# Shaping a minibinder for the B12-binding domain of methionine synthase

Let's begin with the surface that the binder covered: a largely hydrophobic helical face, bordered by loops and a few polar side chains. It belongs to the B12-binding domain of human methionine synthase.

Here is the target sequence: QGTIVLATVKGDVHDIGKNIVGVVLGCNNFRVIDLGVMTPCDKILKAALDHKADIIGLSGLITPSLDEMIFVAKEMERLAIRIPLLIGGATTSKTHTAVKIAPRYSAPVIHVLDASKSVVVCSQLLDENLKDEYFE

And here is the starting design, a three-helix minibinder of 72 residues: DRYEIEVETREVKNFLKYLKEQLERRGYVRGYNLTSEKMDELMKKFDKLEDKFETEREIQDFLKEIIRVMRQ

The two are predicted to dock like this:
Amino acid sequence: QGTIVLATVKGDVHDIGKNIVGVVLGCNNFRVIDLGVMTPCDKILKAALDHKADIIGLSGLITPSLDEMIFVAKEMERLAIRIPLLIGGATTSKTHTAVKIAPRYSAPVIHVLDASKSVVVCSQLLDENLKDEYFE
Amino acid sequence: DRYEIEVETREVKNFLKYLKEQLERRGYVRGYNLTSEKMDELMKKFDKLEDKFETEREIQDFLKEIIRVMRQ
């Protein structure tokens, strides 16, 4: 239904959670473009624009990955990209997402720990996008 | 570290539960060739390994096996 780009951010090689989310989303009719690990910001954003992604999911498990996620959000804001972000990985939290990432980005930023919850969140985000398109 | 191993093991456990629930509810997992027999074998293997994962590589290898079995 929607197109979702998934990536483990630059400097991180952990992909267990990302791969699980990708399979679960694919089983629920989402088109998943998985960019793999150690993915720099410019590659993530290029892929998202090229594939017309409706959602971008960022994954990382080490502390420097948190900083890279902030950088990605800031670059998206600077470039006026308004694609919703999903934030995942064992070292992320609702508090980190709310305090460090969401203030840097004016579109939705949602923390997701559980692959099955990612289906619900992605469905809700796409439904909100459809409402916006009705008025455009 | 040990916290990361525990979290990732939980993620794989929840994934297996999700797959089992999809098979019970729908009779299939969309896009994959997962049977009840394969699902039971994966659950048995995970039950033996759950408390024995010591490295992320071991967990990654098991996840790759799950996905490979799902595709066969």

Every complex you'll meet was modelled, so the binding outcomes drawn from them are predictions too, with nothing measured. Each variant put several swaps into the reference, meaning the best binder up to that point.

## Variant 1

K17->Y + I59->V + L63->Y was predicted to bind slightly more tightly, and became the reference. On the binder's third helix, L63 had rested against target I16 and I20, whereas tyrosine met N19 and I20. Its ring and hydroxyl may suit that partly polar patch, though the swaps weren't tested separately. Binder V59 kept the contact with target I16, and position 17 made no lasting contact with either side chain.

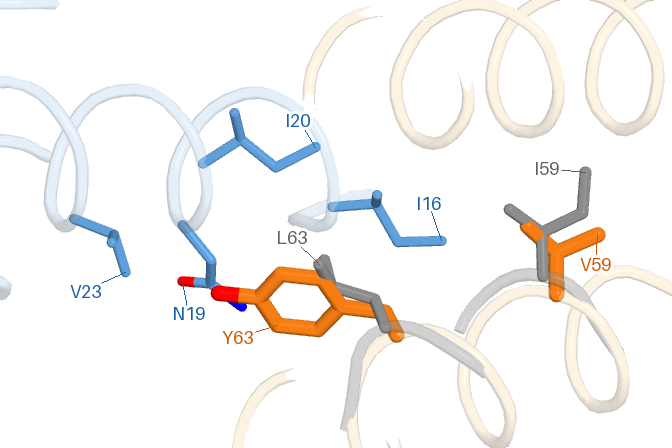
L63->Y and I59->V beside target I16, N19, I20 and V23, with old side chains in gray, new ones in orange and target residues in blue. The close-ups each come from a single predicted structure, whose polar contacts are dashed; only those that persist from model to model count as bonds in the text.

## Variant 2

With E4->I + E11->Q + Q60->E, predicted affinity hardly moved, so the reference stayed. On the binder's first helix, position 4 shifted from target L61 to H14, and Q11 preserved the hydrogen bond to the backbone of target G17. Binder Q60 had hydrogen-bonded to target D15, where glutamate now put two negative charges close together. New packing, including binder Y3 against target A90, may have offset that repulsion.

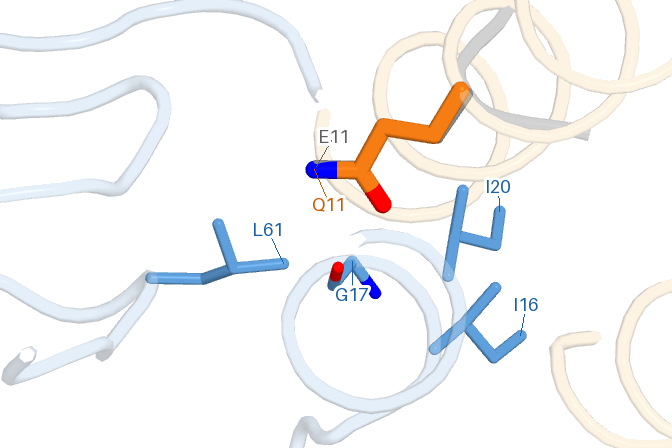
E11->Q with target I16, G17, I20 and L61.

## Variant 3

E11->Q + Q60->K + Y63->F was predicted to be tolerated, without displacing the reference. Binder K60 turned the hydrogen bond with target D15 into a salt bridge, while Q11 still bonded to target G17. Binder F63 lay against target N19 and I20 just as tyrosine had, suggesting that the ring mattered more than its hydroxyl. Notice that pairing opposite charges brought no net gain here.

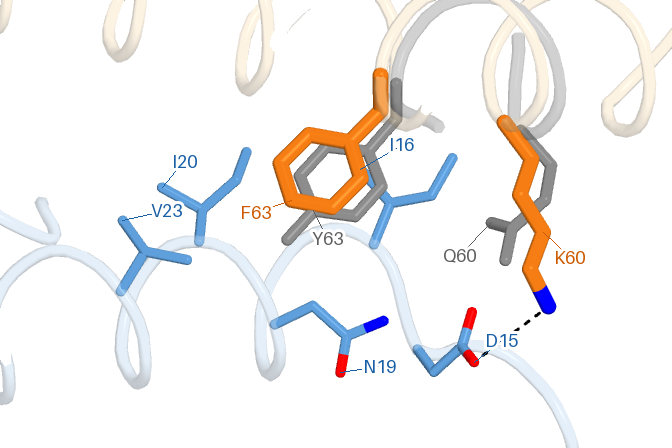
Y63->F and Q60->K alongside target D15, I16, N19, I20 and V23.

## Variant 4

For Y3->S + E8->N + R30->F, predicted affinity fell steeply. Binder Y3 had only grazed target A90 and T91, and serine made no stable contact. Binder N8 gained a hydrogen bond to target H14 but let go of L61. In the binder's loop, F30 still touched target C27, without arginine's bond to that backbone or its contact with target N29. Any of these losses could have contributed.

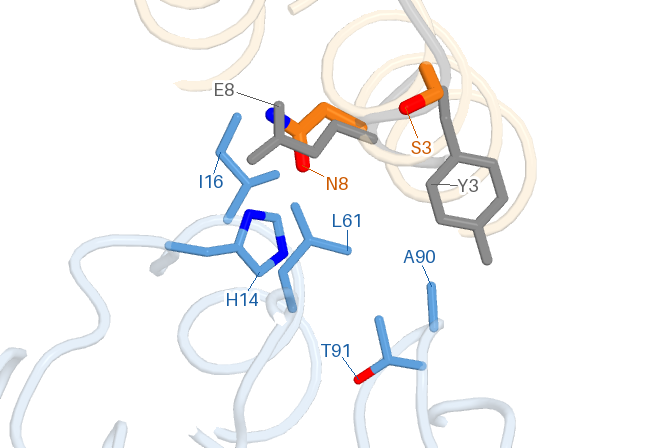
E8->N and Y3->S shown with target H14, I16, L61, A90 and T91.

## Variant 5

E11->F + Y18->L + R30->Y was predicted to bind far more weakly. Each swap removed a hydrogen bond to the target: position 11 to the G17 backbone, 18 to N28, and 30 to the C27 backbone. All three new side chains still found something to lean on, so perhaps packing was a poor substitute for the polar contacts. We can't tell which swap cost most.

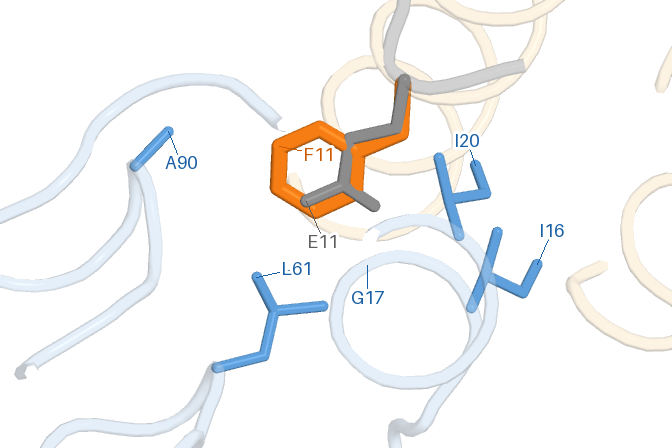
E11->F among target I16, G17, I20, L61 and A90.

## Variant 6

After E8->L + Y18->T + R30->M, the modelled interface deteriorated severely. In the reference, binder E8 had lain against target I16 and L61, while Y18 and R30 had hydrogen-bonded to target N28 and C27, respectively. The swaps removed two charges and an aromatic ring. This binder couldn't be placed reliably on the target, so there were no new contacts to explain the result.

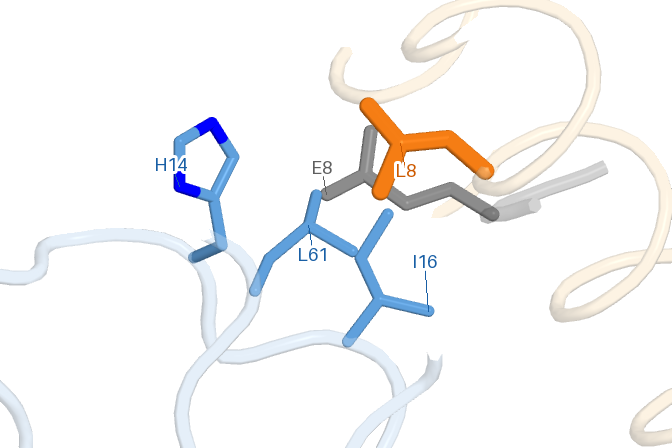
E8->L with target H14, I16 and L61.

## Variant 7

E4->I + E37->K + Y63->F left predicted affinity about level, and the reference stood. Position 4 again traded target L61 for H14, while position 37, on the binder's second helix, stayed out of the interface. Binder F63 covered target I16 as well as N19 and I20, although binder F15 lost target V24. Once more, the hydroxyl at 63 looked dispensable.

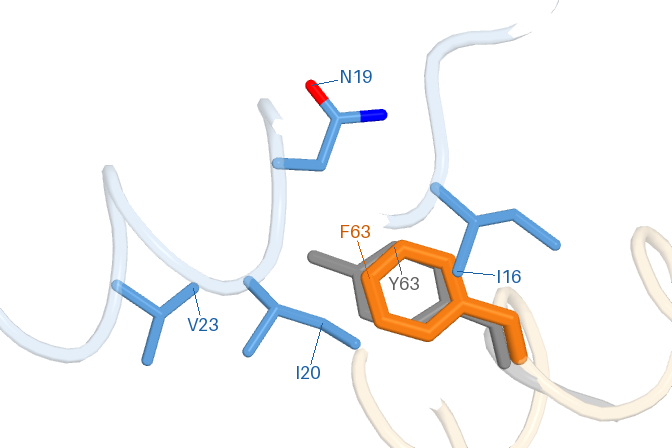
Y63->F next to target I16, N19, I20 and V23.

## Variant 8

E4->I + Q60->R + I67->M was predicted to strengthen binding, and all three swaps were carried forward. Binder I4 kept the contact with target L61, and R60 formed a salt bridge with target D15 while lying along I16. Binder I67 had scarcely reached target V23, but the longer, flexible methionine settled against it. Because I4 and a similar salt bridge had already appeared without net benefit, methionine is a tempting explanation, though it wasn't isolated.

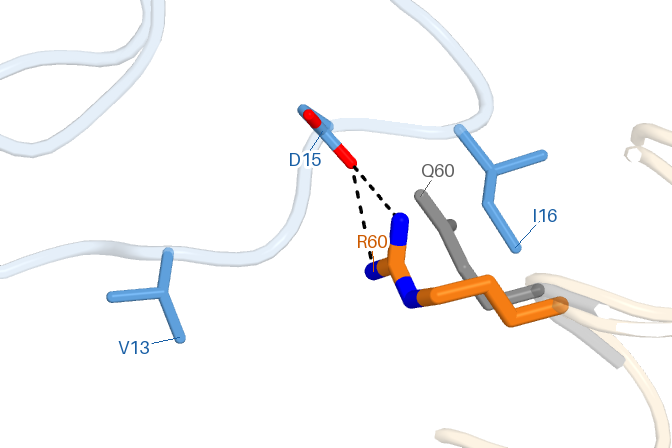
Q60->R beside target V13, D15 and I16.

## Variant 9

E6->G + M39->L + R60->Y was predicted to bind about as tightly as the new reference, and wasn't kept. Binder positions 6 and 39 had no regular partner on the target, before or after. Y60 gave up the salt bridge to target D15 but stayed against I16. Either that bridge was worth little, or gains elsewhere, such as binder R30 bonding to the backbone of target C27, made up for it.

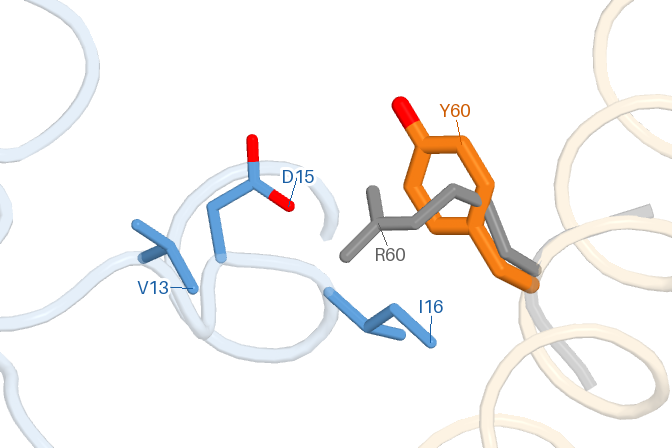
R60->Y with target V13, D15 and I16.

## Variant 10

Y3->N + V59->W + R60->W was predicted to be highly damaging. Binder N3 only brushed target A90, W59 found no stable partner, and W60 kept target I16 without the salt bridge. Look also at the binder's first helix, where V7 lost target L61, E8 lost target I16, and E11 lost its bond to target G17. Two bulky neighbouring tryptophans, the missing tyrosine, or both may have changed how that helix sat.

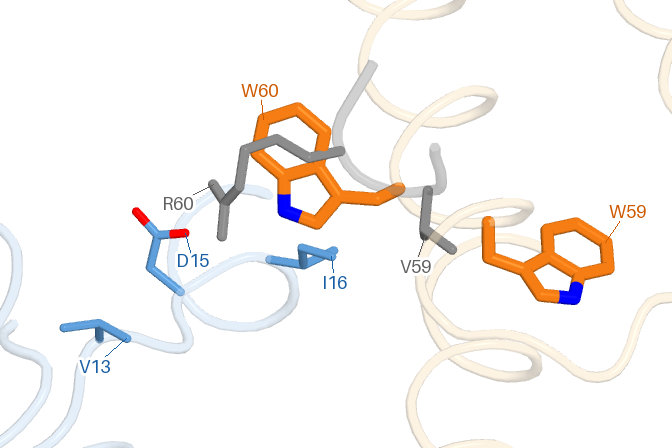
R60->W and V59->W shown with target V13, D15 and I16.

## Variant 11

With V7->M + E8->F + M67->Y, predicted affinity fell a long way. Binder M7 held target A90 but lost L61, F8 spread over target H14, I16 and L61, and Y67 stayed on target V23. Meanwhile, binder E11 came away from target G17, and Y63 from target I16. One reading is that the larger side chains made their own contacts at the expense of their neighbours' fit.

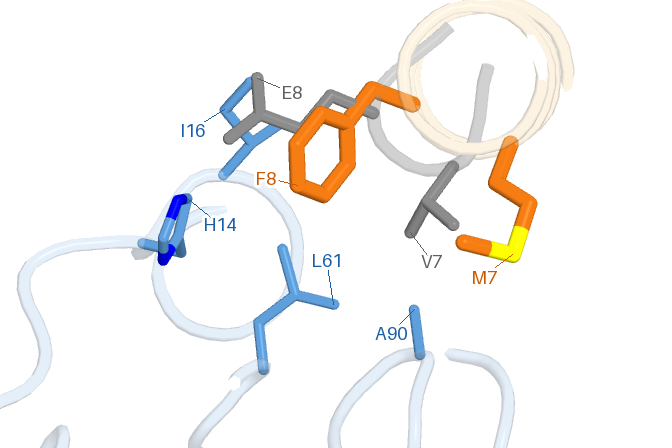
E8->F and V7->M among target H14, I16, L61 and A90.

## Variant 12

Y3->H + Y18->I + R60->Q was predicted to weaken binding. Binder H3 lacked tyrosine's light touch on target A90 and T91. I18 reached target V24, A115 and S116 but had no hydroxyl to offer N28, and Q60 retained target I16 without bridging to D15. Two polar links and the tyrosine at position 3 went together, so the cause remained open.

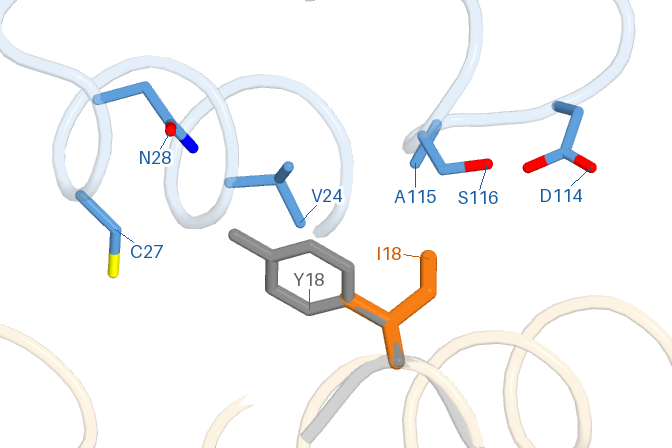
Y18->I alongside target V24, C27, N28, D114, A115 and S116.

## Variant 13

The swaps I4->V + Y17->K + R26->N made the modelled interface deteriorate slightly. The smaller binder V4 touched target H14 instead of L61, N26 lost arginine's faint contact with target C27 and N28, and position 17 remained unengaged. New contacts appeared too, including a hydrogen bond from binder Y3 to the backbone of target T91, so this small decline had no clear structural explanation.

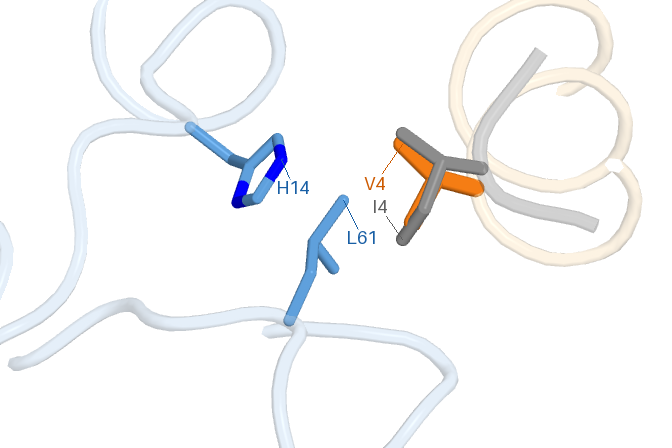
I4->V with target H14 and L61.

## Variant 14

R60->K + Y63->F + R68->K was predicted to be tolerated, leaving the reference in place. Binder K60 maintained the salt bridge with target D15, although it no longer rested on I16. F63 covered the same target residues as tyrosine, I16, N19 and I20, and position 68 stayed outside the interface. Conserving the charge and the ring apparently conserved most of what these positions offered.

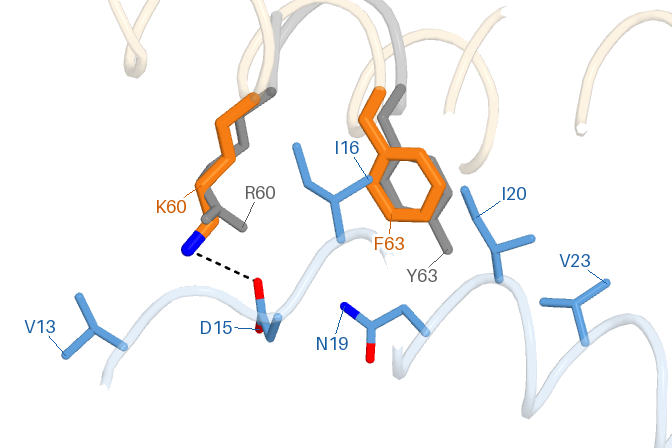
Y63->F and R60->K beside target V13, D15, I16, N19, I20 and V23.

## Variant 15

Y3->L + E11->Q + F15->I was predicted to weaken binding greatly. Binder F15 had spanned target I20, V23 and V24, whereas isoleucine reached only I20. L3 made no lasting contact, and binder R60 and Y63 lost contacts as well. Q11 kept its bond to target G17 and had been tolerated before, so suspicion fell on the loss of one or both aromatic rings.

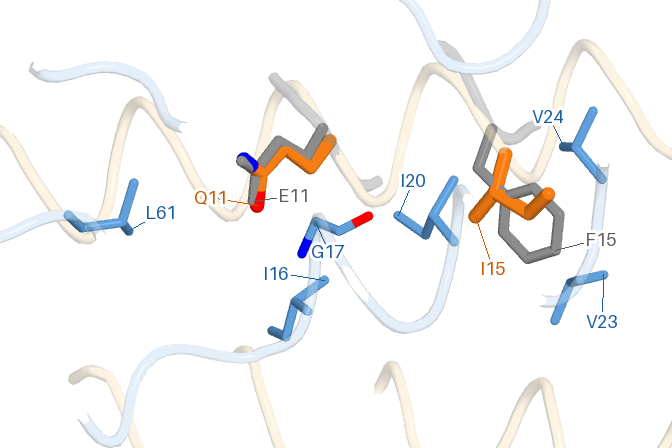
E11->Q and F15->I with target I16, G17, I20, V23, V24 and L61.

## Variant 16

For V12->I + Y18->V + R30->N, predicted affinity was essentially unchanged, and so the reference remained. Binder position 12 still only skimmed target I16 and I20. V18 sat against target V24 and S116 without bonding to N28, while N30 kept target C27 and hydrogen-bonded to N29. The bond from tyrosine 18 therefore seemed dispensable, at least with this new polar link nearby.

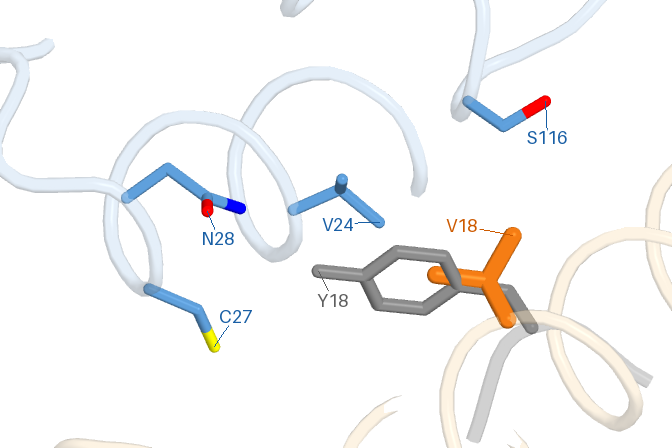
Y18->V next to target V24, C27, N28 and S116.

## Variant 17

D1->S + M39->L + K64->N was predicted to be slightly advantageous, and became the reference. These positions lay at the binder's amino terminus, in its second helix and in its third. None held a consistent contact with the target before or after, so the contacts didn't explain the gain. An indirect effect on the binder's fold or charge distribution was possible.

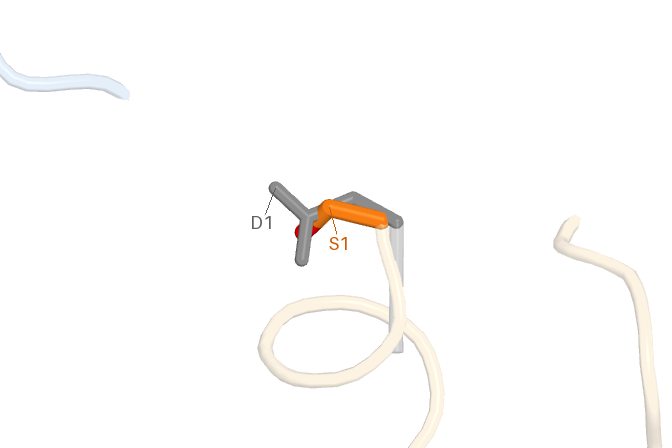
D1->S, with no target residue near enough to be drawn.

## Variant 18

I4->L + V7->F + T9->I brought no appreciable change in predicted affinity, and wasn't adopted. Binder I4 touched target H14 in this reference, and leucine met L61 instead. F7 left target L61 to cover G89, A90 and L113, while position 9 stayed unengaged. Binder E11 lost its hydrogen bond to target G17, which may have cancelled any benefit from the broader packing.

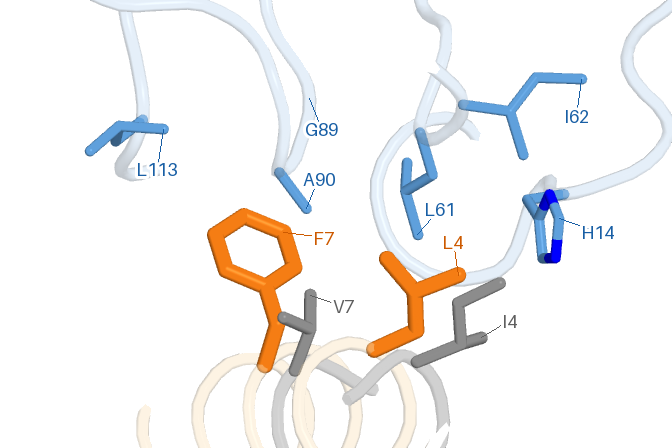
V7->F and I4->L among target H14, L61, I62, G89, A90 and L113.

## What this target wants from a binder

The best design was variant 17, which also carried the swaps of variants 1 and 8. It was predicted to bind far more tightly than the starting design, and its interface was modelled with confidence.

Here is its sequence: SRYIIEVETREVKNFLYYLKEQLERRGYVRGYNLTSEKLDELMKKFDKLEDKFETEREVRDFYNEIMRVMRQ

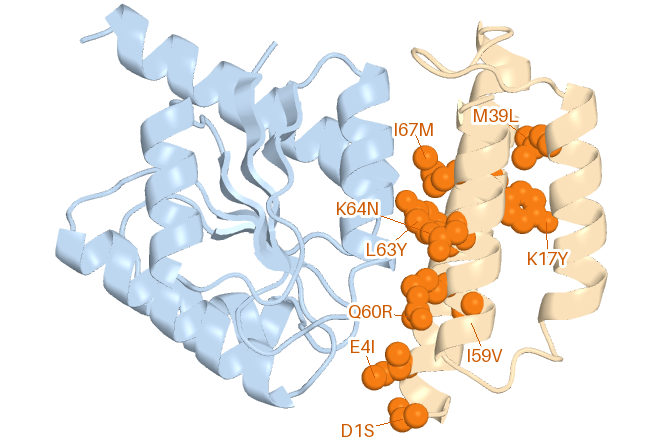
The whole final complex, with the target in pale blue, the binder in pale orange and side chains that differ from the start as orange spheres.

So what should you take away? The predictions favored hydrophobic cover along the target's helix: aromatic F15 over target I20 and V23, tyrosine or phenylalanine at 63 over target I16, N19 and I20, and M67 on target V23. Binder Y18 and Y32 extended that cover to target V24 and C27, while I4 and V7 met the target's loops.

Around that core, they favored glutamate or glutamine at binder position 11, facing the backbone of target G17, and a polar residue at 30, either arginine or asparagine. Binder E56 supplied a hydrogen bond to target H14. Position 60 accepted varied chemistry, and arginine's salt bridge to target D15 was absent from the final model, where it simply lay against I16.

As for what to avoid, predicted affinity fell in every variant that replaced binder Y3, E8 or F15, put an aromatic residue or methionine at 30, or paired tryptophans at 59 and 60. Those swaps always came with others, so treat each as a caution. Overall, the predictions favored keeping those first-helix residues and the polar loop contact while adjusting how the third helix fitted the target.